# Shaping a minibinder against CheX

The starting design was a helical minibinder of 86 residues, set against a largely helical face of CheX, a chemotaxis signal relay protein from Rhodobacterales. All structures here were modelled, so every effect on binding is a prediction rather than a measurement.

Target: MDDVLKLPETMDVARARTLFDDLFRRRGTPLTIDASRVEKASALAVEVMVASARQWRSDGISFAIAPMSDAMLETCGGLGLDPGTFMPAHAPIAKEGGAR

Starting design: SSPRDFLRRPGGSLLDVLFRREGSTVEDAAAAFAVYAADAPKLRGMSREQRRRHLRELGEFLKERFPSEEDARRLDAVLREALRRA

Computed backbone of the complex, before any changes:
């Protein structure tokens, strides 16, 4: 039961600030960020999403950034990030029976 | 050492301190930023100018979360040092 948060074409510093506040409020709920329309992203916006991914993982709650535009992937590469960290698993129900 | 990845940093990421519901102190934020900035050369794929711009944006973001003049001065000192080293 993931909410979907669609990012705009430009994730500048001002939008990164807004994104952080939104993510802070959503902490504790499953979330997917749709970054397919992003044409320009600041490194700050990516760091905000990295921190939230780490926080959701620590909380044991589903988090993904999918799909990603080429611009998002390029920005992640410049930060030395593994883009796979944000992608959902290929098997959404694990063979262990789906309990998490 | 050189095998360490940016994402493997002990003690969490820089902005993790801002997700705490009870809030964070400026000391926690300054310490996290100093650790992050000390590892800045490990930001793969970024030029020195890109790293400096990134650190500046990051430091300004933190300063907005700690608006008192004393706290902002503390973060500004850490930011200036980070920019010198980048």
């Amino acid at each position: 039961m993931d909410d979907v948060l669609k990012l705009p074409e430009t994730m500048d510093v001002a939008r990164a600030r807004t994104l952080f506040d939104d993510l802070f409020r959503r902490r504790g709920t499953p979330l997917t960020i749709d970054a397919s329309r992003v044409e320009k992203a600041s490194a700050l916006a990516v760091e905000v999403m990295v921190a939230s991914a780490r926080q959701w993982r620590s909380d044991g709650i589903s988090f993904a950034i999918a799909p990603m535009s080429d611009a998002m992937l390029e920005t992640c590469g410049g930060l030395g990030l593994d883009p796979g960290t944000f992608m959902p698993a290929h098997a959404p129900i694990a063979k262990e029976g789906g309990a998490r | 050492s050189s095998p360490r990845d940016f994402l493997r940093r002990p003690g969490g990421s820089l902005l993790d301190v801002l997700f705490r519901r009870e809030g964070s102190t400026v000391e926690d934020a300054a310490a996290a930023f100093a650790v992050y900035a000390a590892d800045a050369p490990k930001l793969r794929g970024m030029s020195r100018e890109q790293r400096r711009r990134h650190l500046r944006e990051l430091g300004e973001f933190l300063k907005e979360r700690f608006p008192s003049e004393e706290d902002a001065r503390r973060l500004d000192a850490v930011l200036r040092e980070a920019l010198r080293r980048a």

The binder's helix 2 laid Leu15, Leu18 and Phe19 across a mostly hydrophobic surface around the target's Phe20 and Ala51. Its helix 5 rested Phe61 against the target's Arg17, Phe20 and Leu44, while Glu64 and Arg65 formed salt bridges with the target's Arg17 and Asp21. The binder's Tyr36 hydrogen-bonded to the target's Glu47.

Each round made substitutions in the working design, the best binder up to that point, and was judged against it.

## Helix 2 and its surroundings

Round 1 changed Leu18 to Lys and Glu57 to Leu. All told, the variant was predicted to bind far more weakly, and it had no reliable placement on the target. Leu18 had lain against the target's Phe20, and Glu57 against its Val13. A charge beside the aromatic ring was a plausible cause, but neither substitution was tried alone.

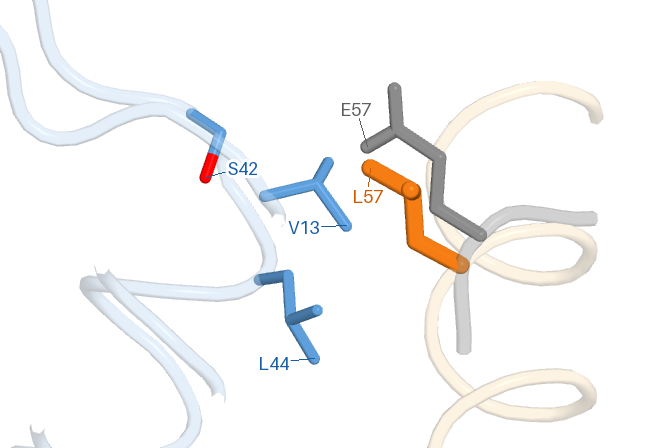
Glu57 to Leu, overlaid on the earlier pose near the target's Val13, Ser42 and Leu44, with the old side chain gray, the new one orange and target residues blue. In every panel, a dashed line is a polar contact in that particular model; only those that persist from model to model count as bonds in the text.

In round 2, with Phe19 to Lys, the binder was expected to hold the target far less firmly. No dependable complex emerged. The ring had nestled among the target's Phe20, Leu23, Phe24, Ala51, Ser52 and Gln55. A slender, charged lysine presumably could neither fill that pocket nor repay the cost of leaving water.

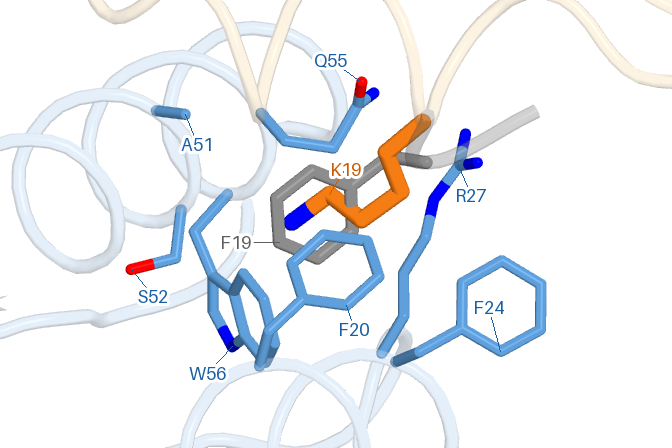
Phe19 to Lys, overlaid on the earlier pose among the target's Phe20, Phe24, Ala51 and Gln55.

Round 3 changed Arg9 to Asp, which the prediction marked as probably a better binder. This loop arginine had grazed the target's Arg54, whereas the aspartate made no lasting contact. Nearby, the binder's Ser13 gained hydrogen bonds to the target's Glu47 and a contact with Val50, though its Met46 left the target's Leu79. Removing a positive charge near Arg54 may have let the loop settle. Asp9 was carried forward.

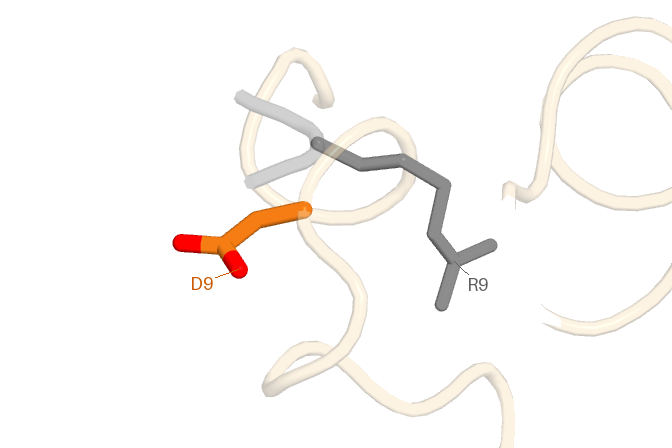
Arg9 to Asp, with the old binder overlaid on the new pose and no target residue close enough to draw.

## Helix 4 and the target's Glu47 and Leu79

Round 4 paired Lys42 to Met with Gly45 to Arg. The computed verdict on binding was little change, and the pair was set aside. Methionine gave up lysine's salt bridge to the target's Glu47 but lay against Glu47, Leu79 and Leu81. Arginine, where glycine had made no regular contact, hydrogen-bonded to the backbone of the target's Gly77 and Gly78. Gain and loss may have cancelled.

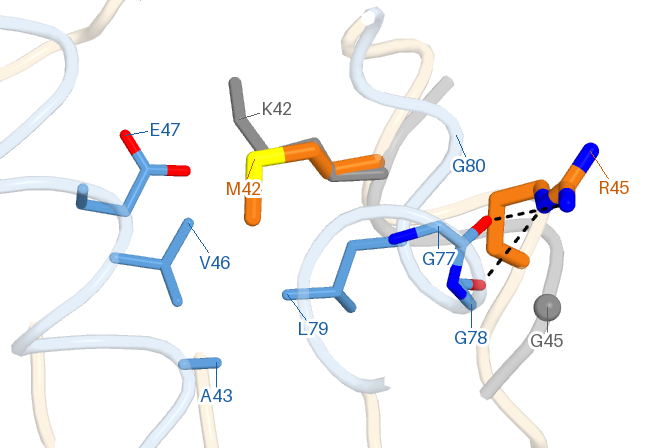
Lys42 to Met and Gly45 to Arg beside the target's Glu47, Gly77, Gly78 and Leu79.

Round 5 tried Lys42 to Met alone, and the prediction flagged a possible loss of affinity. The salt bridge disappeared again, and this time methionine touched the target's Val46 and Glu47 without reaching Leu79. The binder's His54 also lost Glu47. Small gains by the binder's Phe19 and Arg21 apparently did not compensate.

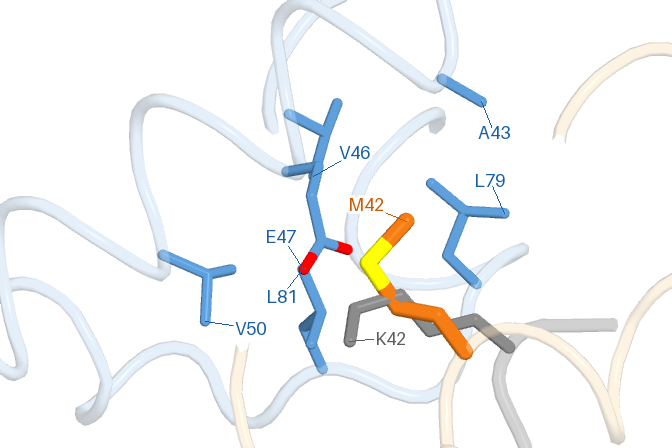
Lys42 to Met near the target's Val46, Glu47 and Leu79.

Round 6 tried Gly45 to Arg alone. All told, this variant was predicted to bind about as before, and it was not kept. Arginine leaned on the target's Leu79 without the backbone hydrogen bonds of round 4. That extra contact seemed to add little by itself.

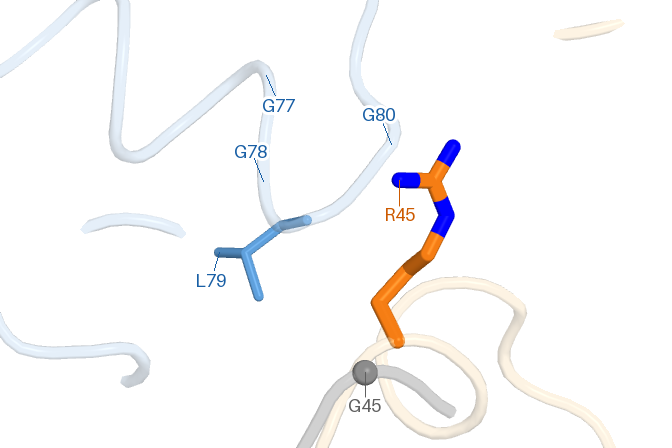
Gly45 to Arg beside the target's Gly77, Gly78, Leu79 and Gly80.

## Across the helical face

With Phe6 to Tyr, Phe19 to Tyr and Leu58 to Asp in round 7, the binder's modelled hold was far weaker. It found no convincing position. In the working design, Phe6 had touched the target's Arg54, Phe19 had filled its pocket, and Leu58 had met the target's Leu44. A hydroxyl in the pocket or a carboxylate beside leucine could each have been costly, but the round could not separate the three substitutions.

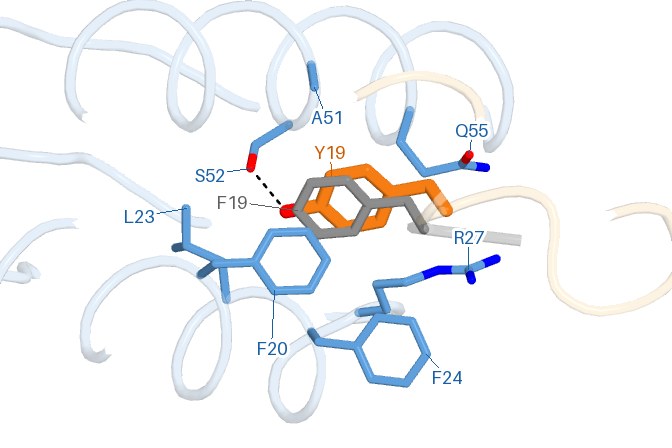
Phe19 to Tyr among the target's Phe20, Leu23, Phe24 and Gln55.

Round 8 changed Gln50 to Met, giving what was computed to be probably a worse binder. Neither side chain at this helix 5 position stayed in touch with the target. The binder's Phe19 lost its packing against the target's Arg27, but the contacts offered no clear explanation.

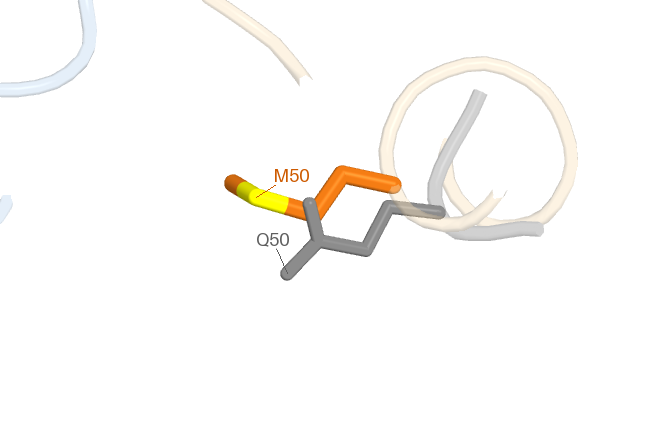
Gln50 to Met, with no target residue close enough to draw.

Round 9 combined Lys42 to Asp with His54 to Leu. The verdict was that predicted binding worsened greatly. Aspartate replaced a salt bridge with a negative charge beside the target's Glu47, while leucine kept histidine's contacts with the target's Ala43 and Glu47. The binder shifted, and its Ser13 lost the contacts gained in round 3. Repulsion was a likely contributor, though it was not isolated.

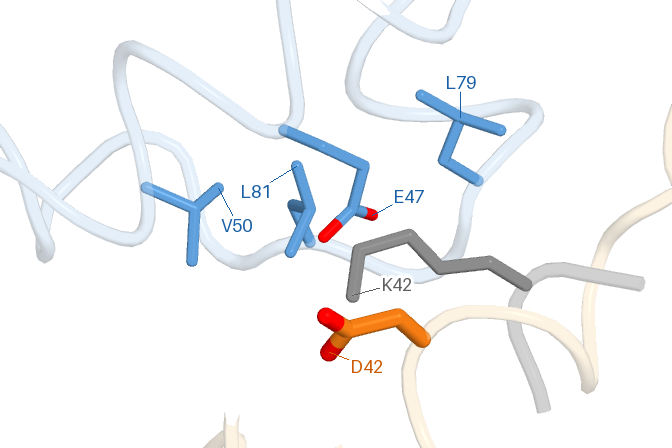
Lys42 to Asp near the target's Glu47, Val50, Leu79 and Leu81.

Round 10 combined Leu15 to Ala with Gly45 to Arg, and the prediction pointed to a possible gain in affinity. The binder moved, so that Ala15 met the target's Ala51 and Arg54, where leucine had met Glu47 and Val48. Arg45 hydrogen-bonded to the backbone of the target's Gly77 and Gly78. The binder's Phe19 reached the target's Trp56 and its Met46 regained Leu79, although its Ser13 lost its contacts.

Because Arg45 alone had been neutral, the smaller residue at position 15 may have allowed a seating that suited it. Ala15 was never tried alone, however. Both substitutions entered the working design.

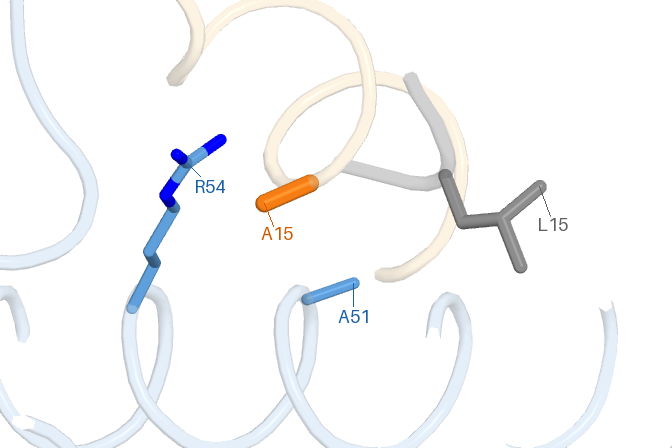
Leu15 to Ala near the target's Ala51 and Arg54, with the old binder overlaid on the new pose.

## The Arg21 loop and helix 5

Round 11 changed Arg21 to Phe, Phe61 to Ala and Arg65 to His. All told, binding was predicted to be much weaker, and the modelled placement was unreliable. Arg21 had lain against the target's Arg27 despite their like charges. Phe61 had covered the target's Arg17, Phe20 and Leu44, and Arg65 had paired with its Asp21. Losing both a large ring and a salt bridge probably outweighed any relief from repulsion.

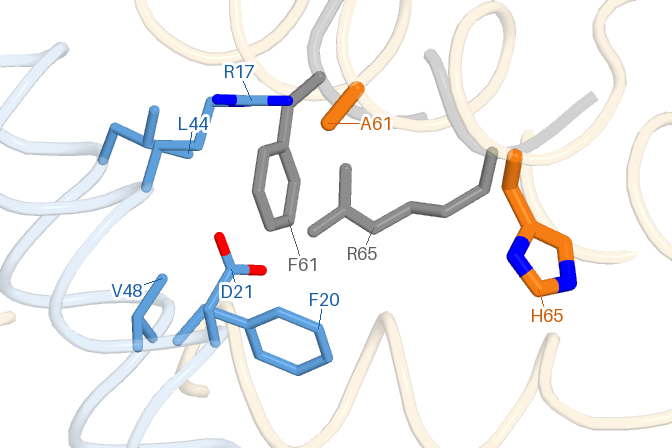
Phe61 to Ala and Arg65 to His, overlaid on the earlier pose near the target's Arg17, Phe20, Asp21 and Leu44.

With Arg21 to Asn, Lys42 to Asn and His54 to Tyr in round 12, the binder was expected to grip much less firmly. Asn21 made new hydrogen bonds to the target's Arg27 and Gln55, and Tyr54 made one to its Glu47. Yet Asn42 gave up the Glu47 salt bridge, and the binder's Phe19 lost the target's Leu23 and Arg27, including its backbone hydrogen bond. The new polar bonds apparently could not offset those losses.

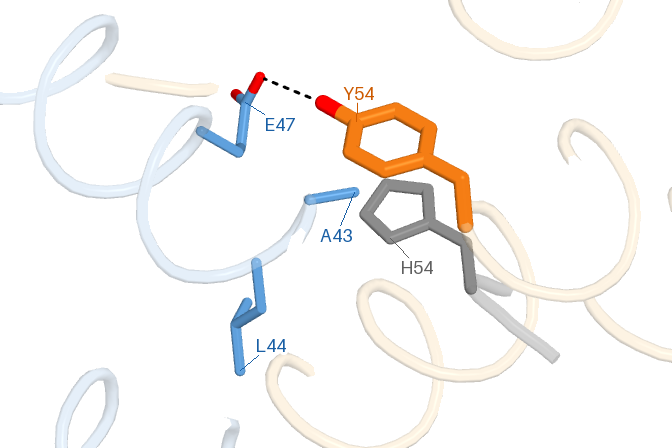
His54 to Tyr beside the target's Ala43, Leu44 and Glu47.

## Helix 2 and the flanking helices

Round 13 changed Phe19 to Pro and returned Arg45 to Gly, yielding what was probably a far worse binder by prediction. No trustworthy arrangement was found. Proline lacks the reach to fill the pocket and tends to disrupt helices, while glycine has no side chain to reach the target's Gly77 and Gly78. Both could have contributed.

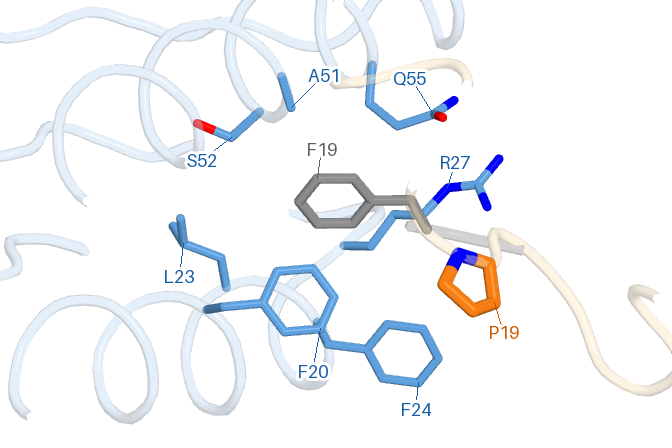
Phe19 to Pro, overlaid on the earlier pose among the target's Phe20, Phe24, Arg27 and Ala51.

Round 14 brought Pro10 to Ser, Phe19 to Leu and Glu64 to Ile. The computed verdict was much poorer binding, and the binder's position was uncertain. Pro10 had made no regular contact, but Glu64 had formed a salt bridge with the target's Arg17. Leucine kept position 19 hydrophobic yet may have been too small for the pocket, although the lost salt bridge confounded that reading.

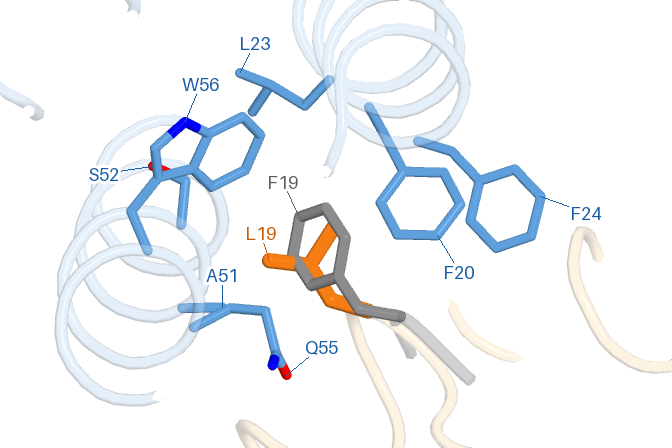
Phe19 to Leu among the target's Phe20, Leu23, Phe24 and Trp56.

Round 15 changed Gly11 to Ala, flagged as possibly having no effect on predicted affinity. Glycine had skimmed the target's Arg54, and alanine only brushed Glu47, Val50 and Arg54. The binder's Phe61 gained the target's Val48, while its Arg45 lost the bond to Gly77. The methyl group seemed tolerated, but it was not adopted.

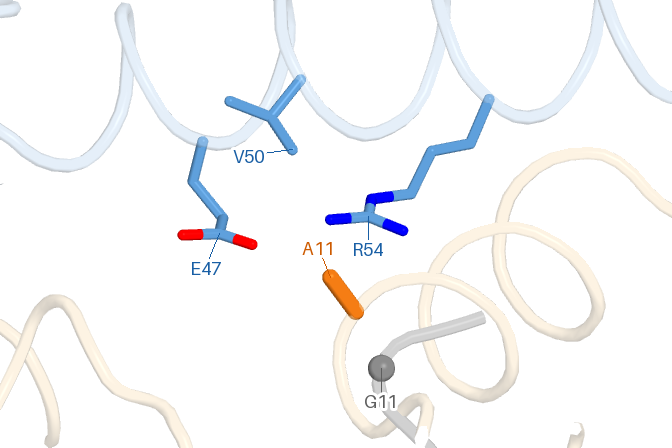
Gly11 to Ala near the target's Glu47, Val50 and Arg54.

Round 16 changed Gly12 to Asp, His54 to Val and Leu58 to His. All told, the variant was modelled as binding far more weakly. Asp12, like glycine, hardly reached the target's Arg54. Val54 traded the target's Ala43 for Glu47, and His58 only grazed its Leu44 and Glu47. The binder's Arg45 lost its hydrogen bonds to the target's backbone, suggesting disturbed seating that no single substitution could be blamed for.

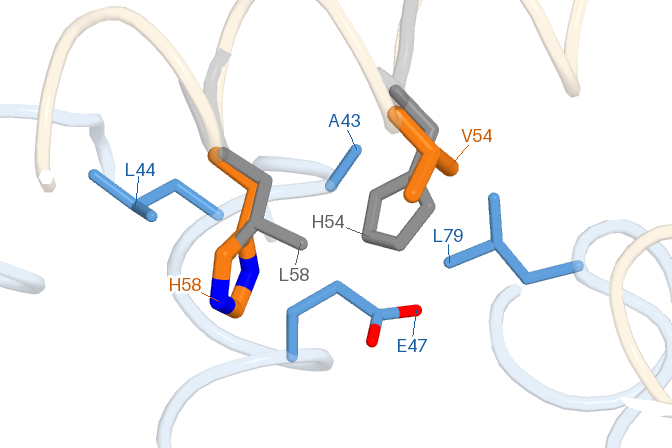
His54 to Val and Leu58 to His near the target's Ala43, Leu44 and Glu47, with the old binder overlaid on the new pose.

With Asp16 to Ala, Ala40 to Ser and Lys42 to Met in round 17, the binder was predicted to hold the target more firmly. Position 16 still only skimmed the target's Gln55, and position 40 still had no regular partner. Met42 gave up the salt bridge but lay against the target's Glu47, Leu79 and Leu81, and the binder's His54 gained a hydrogen bond to Glu47.

Methionine had been unfavorable alone, so its value seemed to depend on context. Here, as in round 4, it reached both leucines with Arg45 present. The gain could not be assigned to one substitution, and all three were kept.

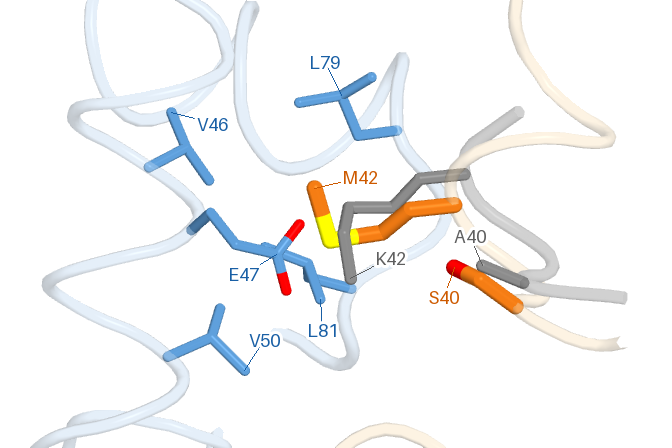
Lys42 to Met and Ala40 to Ser, shown with the target's Glu47, Leu79 and Leu81.

Round 18 changed Leu14 to Ser and Phe19 to Arg, and the prediction marked it as probably a much worse binder. Ser14 gained a hydrogen bond to the target's Glu47, where leucine had made no lasting contact. Arg19, however, abandoned the pocket and merely brushed the target's Gln55, and the binder's Arg21 lost its bond to the target's Arg27 backbone. The vacated pocket was the likelier cause, echoing round 2.

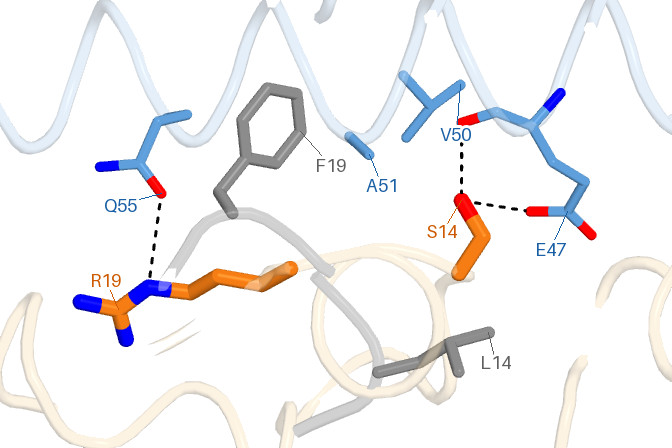
Leu14 to Ser and Phe19 to Arg near the target's Glu47, Ala51 and Gln55, with the old binder overlaid on the new pose.

## The interface as a whole

The best design came from round 17. It carried Arg9 to Asp, Leu15 to Ala, Asp16 to Ala, Ala40 to Ser, Lys42 to Met and Gly45 to Arg. It was predicted to bind far better than the start, with a confidently modelled interface in which Asp9 now formed a salt bridge with the target's Arg54.

Final design: SSPRDFLRDPGGSLAAVLFRREGSTVEDAAAAFAVYAADSPMLRRMSREQRRRHLRELGEFLKERFPSEEDARRLDAVLREALRRA

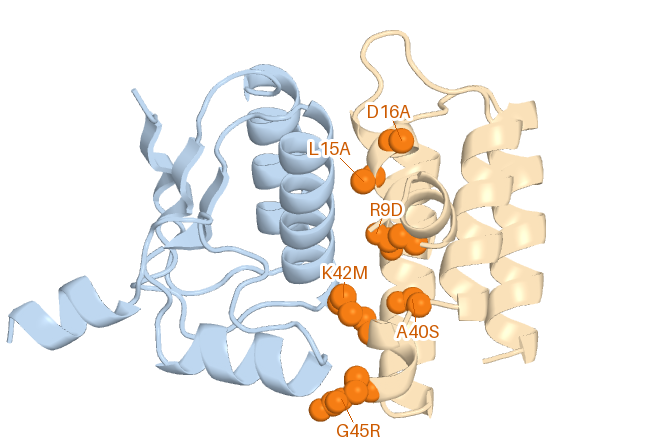
The final complex, with the target pale blue, the binder pale orange and side chains that differ from the start as orange spheres.

Above all, the predictions favored phenylalanine at binder position 19, in the pocket lined by the target's Phe20, Leu23, Phe24 and Trp56. Every variant that replaced it fared far worse, though only lysine was tried alone. The hydrophobic Leu18 and Phe61 covered the target's Phe20, and Glu64 and Arg65 complemented its Arg17 and Asp21. These were altered only in combinations, so their individual worth remained uncertain.

Around that core, the predictions favored aspartate over arginine at position 9, and a small Ala15 together with a long Arg45 reaching the target's backbone at Gly78. The target's Glu47 was served by hydrogen bonds from the binder's Tyr36 and His54. Position 42 suited lysine for a salt bridge or, in the final setting, methionine against the target's Leu79 and Leu81. The changes to avoid appeared to be charges on the hydrophobic core, an acid at position 42 facing Glu47, and new hydrogen bonds bought at the expense of Phe19's fit.